# Side-chain swaps in an antibody Fv against Sm D2

The target was small nuclear ribonucleoprotein Sm D2 from Fagaceae.

Target sequence (residues carry no prefix): MEEDVVKNEEEEFNTGPLSVLMMSVKNNTQVLINCRNNKKLLGRVRAFDRHCNMVLENVREMWTEVPKTGKGKKKAHPVNKDRFISKMFLRGDSVIIVLRNPK

Starting Fv (H: for heavy and L: for light, each numbered sequentially): VH: QVQLQQSGAELVKPGASVKISCKASGVDFVKGGTNWVKQRPGKGLEWIGQIIPLADFINYNGKFKGKATLTADKSSSTAYMQLSSLSSEDSAVYFCARRSDNLDIQGIAYWGQGTSVTVSS VL: DIQMTQTTSSLSASLGDRVTISCRASQDVYKNLNWYQQKPDGTVKLLIYYASKLLSGVPSRFSGSGSGTDYSLTISNLEQEDIATYFCQQDYGSRATFGGGTKLEIK

Modelled complex:
Amino acid sequence: MEEDVVKNEEEEFNTGPLSVLMMSVKNNTQVLINCRNNKKLLGRVRAFDRHCNMVLENVREMWTEVPKTGKGKKKAHPVNKDRFISKMFLRGDSVIIVLRNPK
Amino acid sequence: QVQLQQSGAELVKPGASVKISCKASGVDFVKGGTNWVKQRPGKGLEWIGQIIPLADFINYNGKFKGKATLTADKSSSTAYMQLSSLSSEDSAVYFCARRSDNLDIQGIAYWGQGTSVTVSS
Amino acid sequence: DIQMTQTTSSLSASLGDRVTISCRASQDVYKNLNWYQQKPDGTVKLLIYYASKLLSGVPSRFSGSGSGTDYSLTISNLEQEDIATYFCQQDYGSRATFGGGTKLEIK
């Protein structure tokens, strides 16, 4: 019974909607993850669960800031920033869209 | 296998614009970022910015905002950098460069041959 | 922005020597520090990433070390082909920032 449940979950991850994440794990490939906080994560999925909680590796985190302006300036143009994160945990409830190569 | 082929040298007048191309082969063009780097004669390497096509993401060194414009053509796997309002300070060699598709390798692993831009009256 | 400083702009050494090139970051970069070689013909190659990891195909006489703000590249048993300019580059912050370079010459 427990072995059958594990096998069914593994088959679901290979063929179901979470296969996008499984392909990243199996093939060591990047996915793009749009998150609720307007951050984008480009990285490899090391592990995930059925709730889309993920361990990500070699992540390029991308976001937009409005810089603090000097006195007298009211509008600063947004700037795009990124940073490298070697490993991180991502809560599934922060995930909006997962994209692979849109070709 | 991996090749970044840049367009040829440019001799241009002050105030003009130039567009440098960087054609990538042997890489996942869309998922990776193309970086641009400036090197004036006898000087070091200066990062201009990067474009990551999959993410619709472009970020610039603030020093080059307004000077450089980065674009990419996914269908031809070619990145472009346009330099506007050229002056003698823009005379330099410009490199395109990319990180490895092997995610265990950090750093900018692949470099184009460089494109020389000379601004003269 | 994170600034990278290579205080030695030029270095002369003899064939067979052991040479160390230093690089300092304005803040901790958590070993996100890469080293590049630029040959006299202008070609640029990545040598070392993550402070100490050697890229495949780079001779084992190259090594990197350091943590925090202080990093170094060591070339043991210097050879003629090692004539180049060496750049460090931080890969932690948003902007890829290079050191000013250290030109290595054989005397």

Every structure and binding effect here was predicted by computer, and none was measured.

## 1. H:Q106N

The H:Q106N form of the binder was predicted to grip the target about as tightly as the starting design. In CDR-H3, H:Gln106 rested against the target's Phe84, and the shorter asparagine did too, suggesting some tolerance in side-chain length. H:Lys31 also picked up packing against Gln30. The starting design remained the running best.

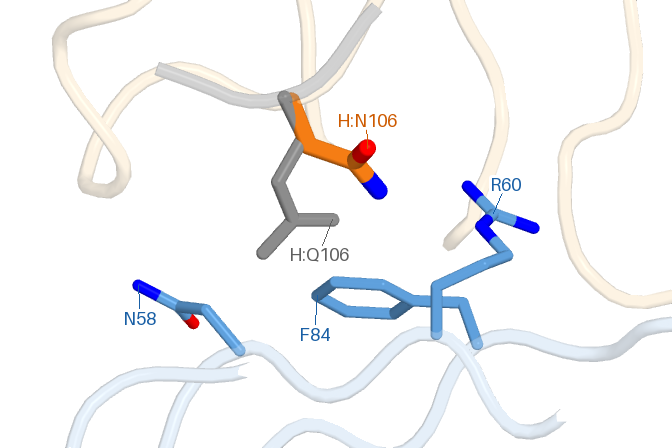
H:Q106N is shown with the old side chain in gray, the new one in orange, and target residues Asn58, Arg60 and Phe84 in blue. Only one of the repeated predictions is pictured each time, with dashes for its possible hydrogen bonds; the discussion ignores those that don't recur across predictions.

## 2. H:A55L

Compared with the running best, the candidate carrying H:A55L showed a large loss of predicted affinity. H:Ala55 in CDR-H2 had nestled against Leu32 and Met62 while its backbone hydrogen-bonded to Lys40. With leucine, the binder could not be placed reliably. The patch was hydrophobic but probably too cramped for the larger side chain, and the swap was dropped.

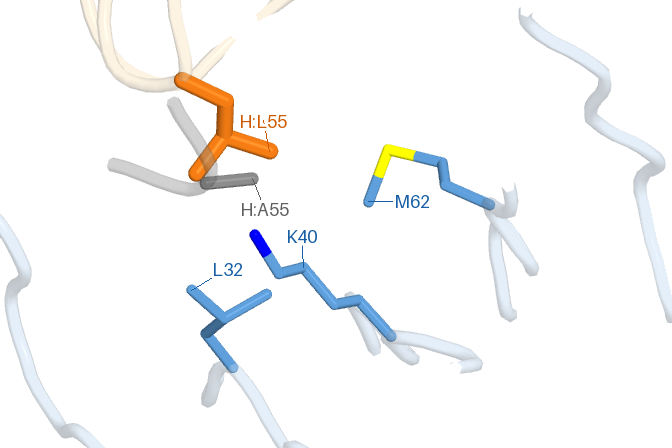
H:A55L is shown beside target residues Leu32, Lys40 and Met62.

## 3. H:N59G and H:R99Y

With H:N59G and H:R99Y, modelled binding appeared greatly diminished. H:Asn59 in CDR-H2 had touched Asn80 and hydrogen-bonded to Asp82, while H:Arg99 in CDR-H3 sat near the likewise positive Arg60. Glycine removed the bonding amide, and tyrosine traded the charge for a bulky ring. No dependable complex emerged to show which mattered, and neither was kept.

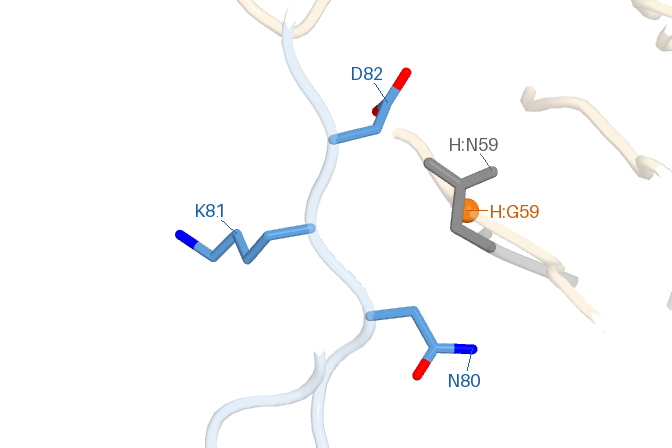
H:N59G is shown with target residues Asn80, Lys81 and Asp82.

## 4. H:F57P

The H:F57P form was predicted to hold the target far less tightly. The ring of H:Phe57 in CDR-H2 had lain across Met62, Asn80, Lys81 and Asp82, and the proline candidate had no convincing binding position. Proline likely covered too little surface, and may have distorted the backbone where H:Ile58 bonded to Asn80. The running best stood.

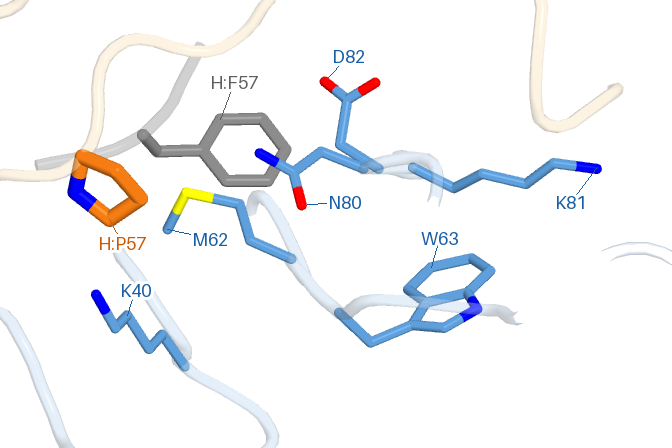
H:F57P is laid onto the earlier design's pose, near target residues including Met62, Asn80, Lys81 and Asp82.

## 5. H:F57M and H:N59T

Against the running best, the binder carrying H:F57M and H:N59T showed a steep fall in computed affinity. The original CDR-H2 residues had both engaged Asn80 and Asp82, and without them the binder's placement became uncertain. Flexible methionine may have been a poor substitute for a flat ring, or threonine may have lacked asparagine's reach. The pair was discarded.

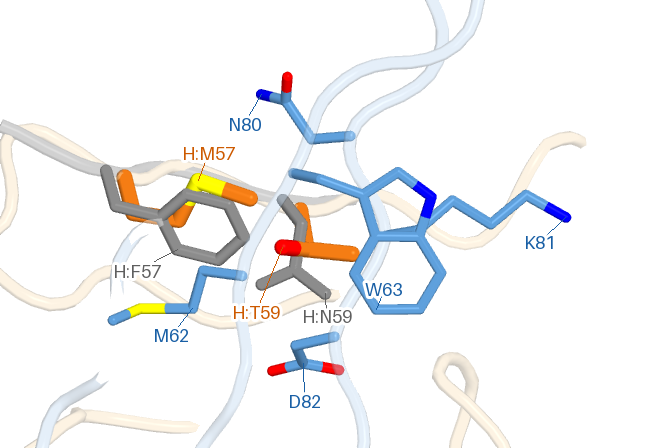
H:F57M and H:N59T are shown with target residues Met62, Trp63, Asn80, Lys81 and Asp82.

## 6. H:I108L and L:R95F

In the presence of H:I108L and L:R95F, predicted binding appeared enhanced. Neither position, in CDR-H3 and CDR-L3 respectively, touched the target consistently before or after. Elsewhere, L:Asp91 lost its salt bridge to Arg60 and L:Ser94 its packing against Asp82, so the contacts did not explain the gain. Both swaps went into the new running best.

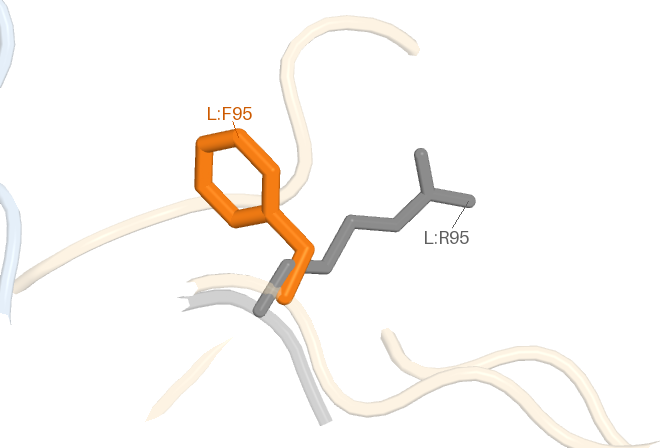
L:R95F is shown with no target residue close enough to draw.

## 7. L:N32L and L:F95R

The form with L:N32L and L:F95R was predicted to grip less tightly. L:Asn32 in CDR-L1 had only grazed Phe84, whereas leucine made fuller contact. The other swap restored L:Arg95, still without a lasting target contact. That reversal may have undone the previous gain, although leucine could not be cleared of a role. Neither was carried forward.

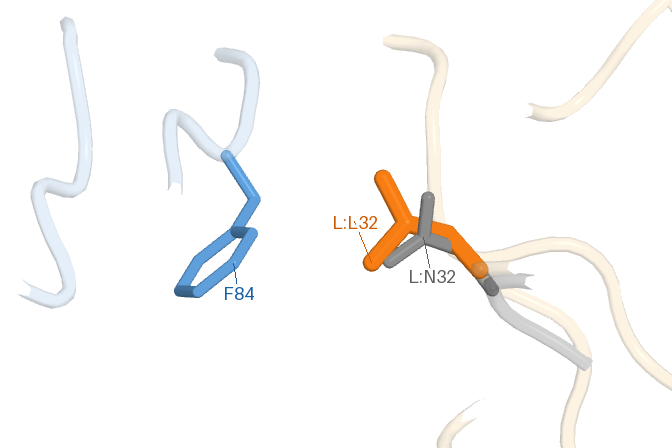
L:N32L is shown next to the target's Phe84.

## 8. H:L54F

Relative to the running best, the candidate carrying H:L54F showed a gain in predicted affinity. H:Leu54 in CDR-H2 had contacted the target's Leu32 and Pro102. Phenylalanine kept those and also reached Val31, Leu42, Leu99, Arg100 and Asn101, suggesting that the ring filled a largely hydrophobic patch more completely. L:Asn32 also settled against Phe84, and the salt bridge between L:Asp91 and Arg60 returned. This became the running best.

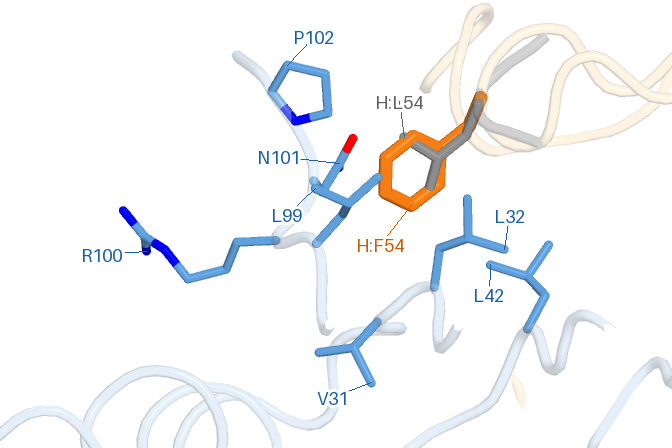
H:L54F is shown among target residues Val31, Leu32, Leu42, Leu99, Arg100, Asn101 and Pro102.

## 9. H:I52F

With H:I52F, computed binding appeared diminished. H:Ile52 in CDR-H2 had just brushed Leu42 and Met62. Phenylalanine pressed against them, but L:Asn32 lost its packing with Phe84. The added bulk perhaps shifted the Fv, buying local contact at the expense of the wider fit. Isoleucine stayed.

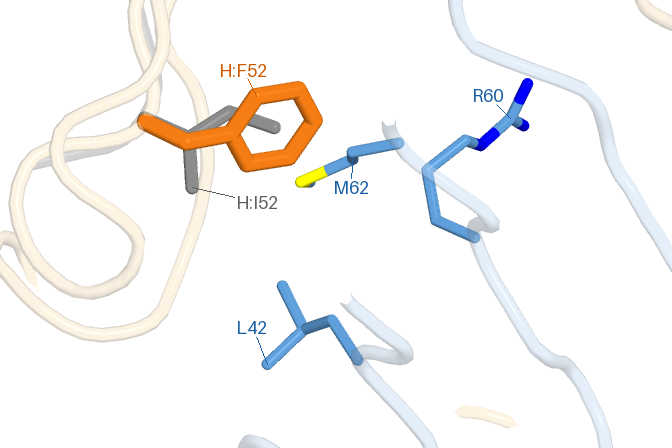
H:I52F is shown with target residues Leu42, Arg60 and Met62.

## 10. H:K31N and L:S94A

The form with H:K31N and L:S94A was predicted to grip much less tightly. H:Lys31 in CDR-H1 had bonded to the Gln30 backbone and lain against Gln30 and Asn101. The shorter asparagine engaged only Asn101, through packing and a hydrogen bond. In CDR-L3, alanine kept the Lys81 contact of L:Ser94 but lost all its hydrogen bonding to Asp82, including the link between backbones.

Also gone were the backbone bond from L:Tyr92 to Phe84, the packing of L:Asn32 there, and the L:Asp91 salt bridge. The light chain's hold seemed to have loosened, though neither swap could be blamed alone. Both were dropped.

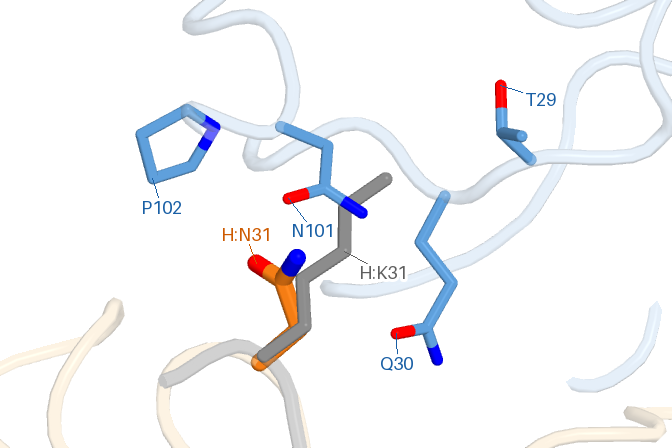
H:K31N is shown with target residues Thr29, Gln30, Asn101 and Pro102.

## 11. H:Q50N and H:R99Q

Compared with the running best, the binder carrying H:Q50N and H:R99Q showed a large drop in predicted affinity. H:Gln50 in CDR-H2 had hydrogen-bonded to Asp82, which asparagine was apparently too short to reach. Glutamine at H:99 removed the positive charge near Arg60 but merely skimmed Gln30.

H:Phe54 also lost Asn101, H:Phe57 lost Lys81, and the L:Asp91 salt bridge broke. Any relief of charge repulsion was evidently outweighed, and the running best was unchanged.

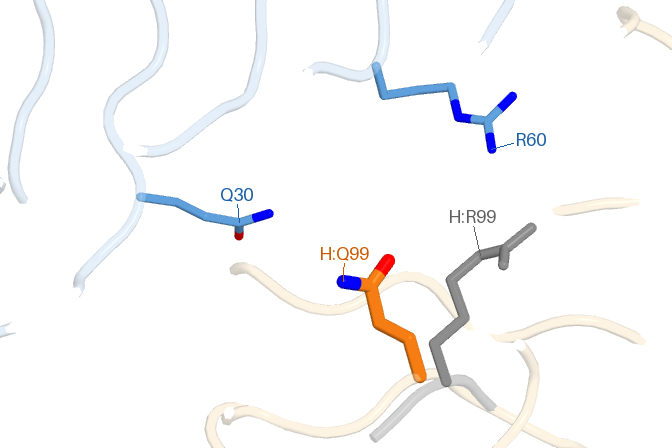
H:R99Q is shown with target residues Gln30 and Arg60.

## 12. L:S94N

In the presence of L:S94N, modelled binding appeared essentially unaffected. Asparagine kept the backbone-to-backbone bond with Asp82 but gave up serine's other hydrogen bonds there and its contact with Lys81. Read alongside candidate 10, this suggested that the main-chain pairing mattered more than the hydroxyl. The running best kept serine.

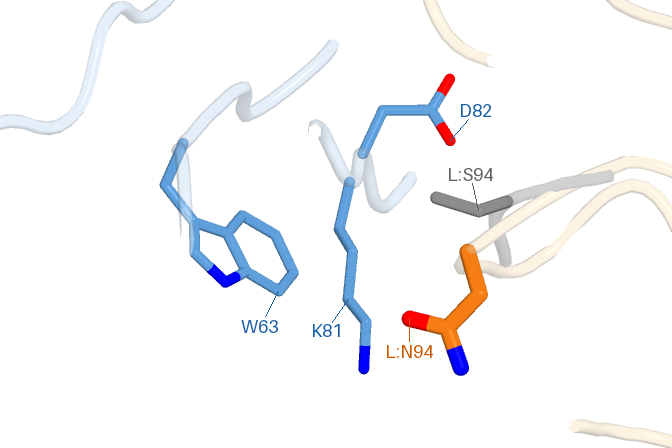
L:S94N is shown with target residues Trp63, Lys81 and Asp82.

## 13. H:D28Q and H:N59Y

The form with H:D28Q and H:N59Y was predicted to hold on far less tightly. H:Asp28 in CDR-H1 had hydrogen-bonded to Asn101, while glutamine found no stable partner. Tyrosine at H:59 left Asn80 and Asp82 for Arg60 and Met62, and the binder sat differently on the target. The ring may not have fitted asparagine's space, but its effect was not isolated. Neither swap was retained.

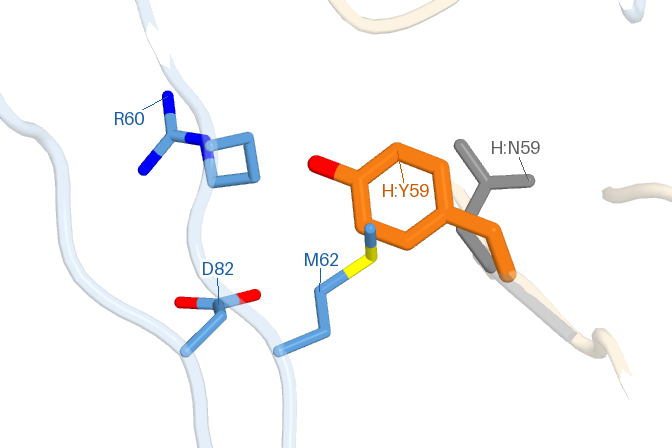
H:N59Y is shown with the old binder laid onto the new pose, near target residues Arg60, Met62 and Asp82.

## 14. H:F54P and L:Y92K

Against the running best, the candidate carrying H:F54P and L:Y92K showed a severe loss of computed affinity. H:Phe54 had covered the patch around Leu32, Leu42 and Leu99, and L:Tyr92 in CDR-L3 had paired its backbone with that of Phe84. No trustworthy complex was obtained. Replacing the ring with a small, backbone-constraining proline was a plausible cause, though lysine may have contributed. Both were set aside.

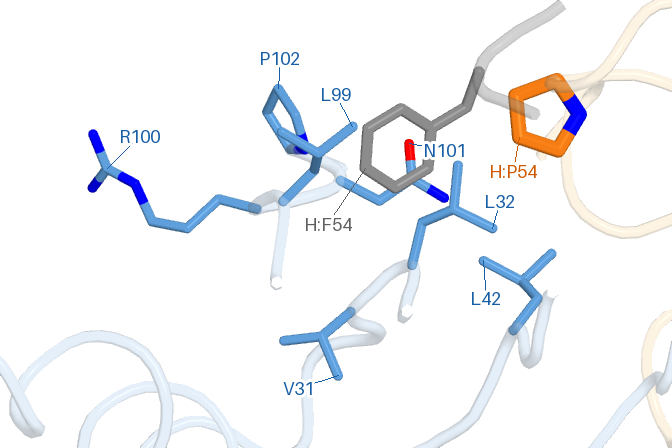
H:F54P is shown with target residues including Leu32, Leu42, Leu99 and Pro102.

## 15. L:N32V and L:G93V

With L:N32V and L:G93V, predicted binding appeared enhanced. Valine at L:32 kept the Phe84 contact, now with a nonpolar side chain suited to the ring. L:Gly93 in CDR-L3 had made only glancing contact with Arg60, Asp82 and Arg83, whereas valine leaned against Arg83.

Elsewhere, H:Lys31 reached Pro102, H:Asp104 hydrogen-bonded to Asn58, and the L:Asp91 backbone bonded to Arg60, while H:Phe54 lost Arg100. The valines together probably seated the Fv more snugly, and this became the running best.

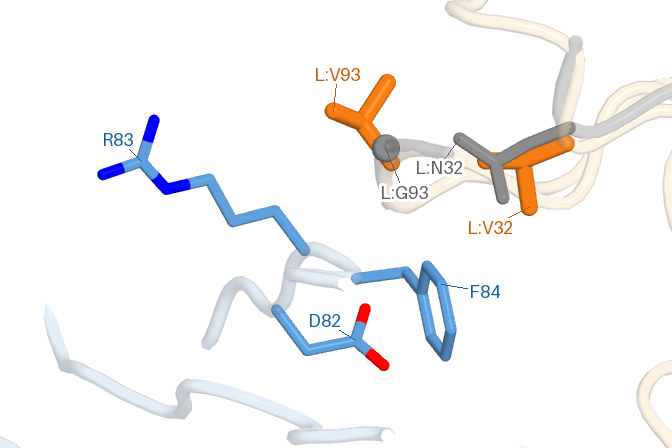
L:G93V and L:N32V are shown with target residues Asp82, Arg83 and Phe84.

## The overall best and what the predictions favored

Candidate 15 was the overall best, carrying H:L54F, H:I108L, L:N32V, L:G93V and L:R95F. Its predicted binding was far better than the starting design's, and its interface was modelled with confidence.

Final Fv: VH: QVQLQQSGAELVKPGASVKISCKASGVDFVKGGTNWVKQRPGKGLEWIGQIIPFADFINYNGKFKGKATLTADKSSSTAYMQLSSLSSEDSAVYFCARRSDNLDIQGLAYWGQGTSVTVSS VL: DIQMTQTTSSLSASLGDRVTISCRASQDVYKVLNWYQQKPDGTVKLLIYYASKLLSGVPSRFSGSGSGTDYSLTISNLEQEDIATYFCQQDYVSFATFGGGTKLEIK

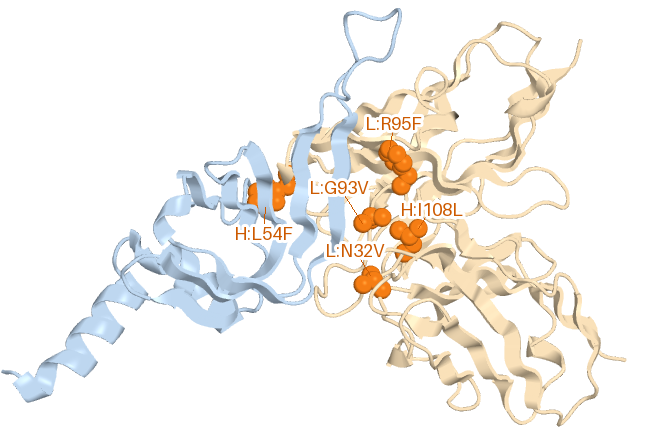
The whole final complex is shown with the target in pale blue, the binder in pale orange, and side chains that differ from the start as orange spheres.

In CDR-H2, the predictions favored hydrophobic side chains sized to each site: phenylalanine at H:54 against Leu32, Leu42, Leu99 and Pro102, a small alanine at H:55, and phenylalanine at H:57 across Met62 and Asn80 to Asp82. The best design also kept polar residues nearby, with H:Gln50 bonding to Asp82 and H:Asn59 touching Asn80. In the other heavy-chain loops, H:Lys31 bonded to the target's backbone, H:Leu103 lay against Gln30 and Arg44, and H:Asp104 formed a salt bridge with Arg44.

On the light chain, they favored backbone pairing of L:92 with Phe84 and L:94 with Asp82, an acidic L:91 facing Arg60, and compact nonpolar residues at L:32 and L:93. Those valines were supported only as a pair, as were H:Leu108 and L:Phe95. Asparagine was tolerated at H:106 and L:94.

The predictions argued against extra bulk at H:52 or H:55 and against proline at H:57. On the less direct evidence of paired swaps, they also disfavored proline at H:54, replacing H:Asn59 or H:Arg99, and shortening H:Lys31 or H:Gln50.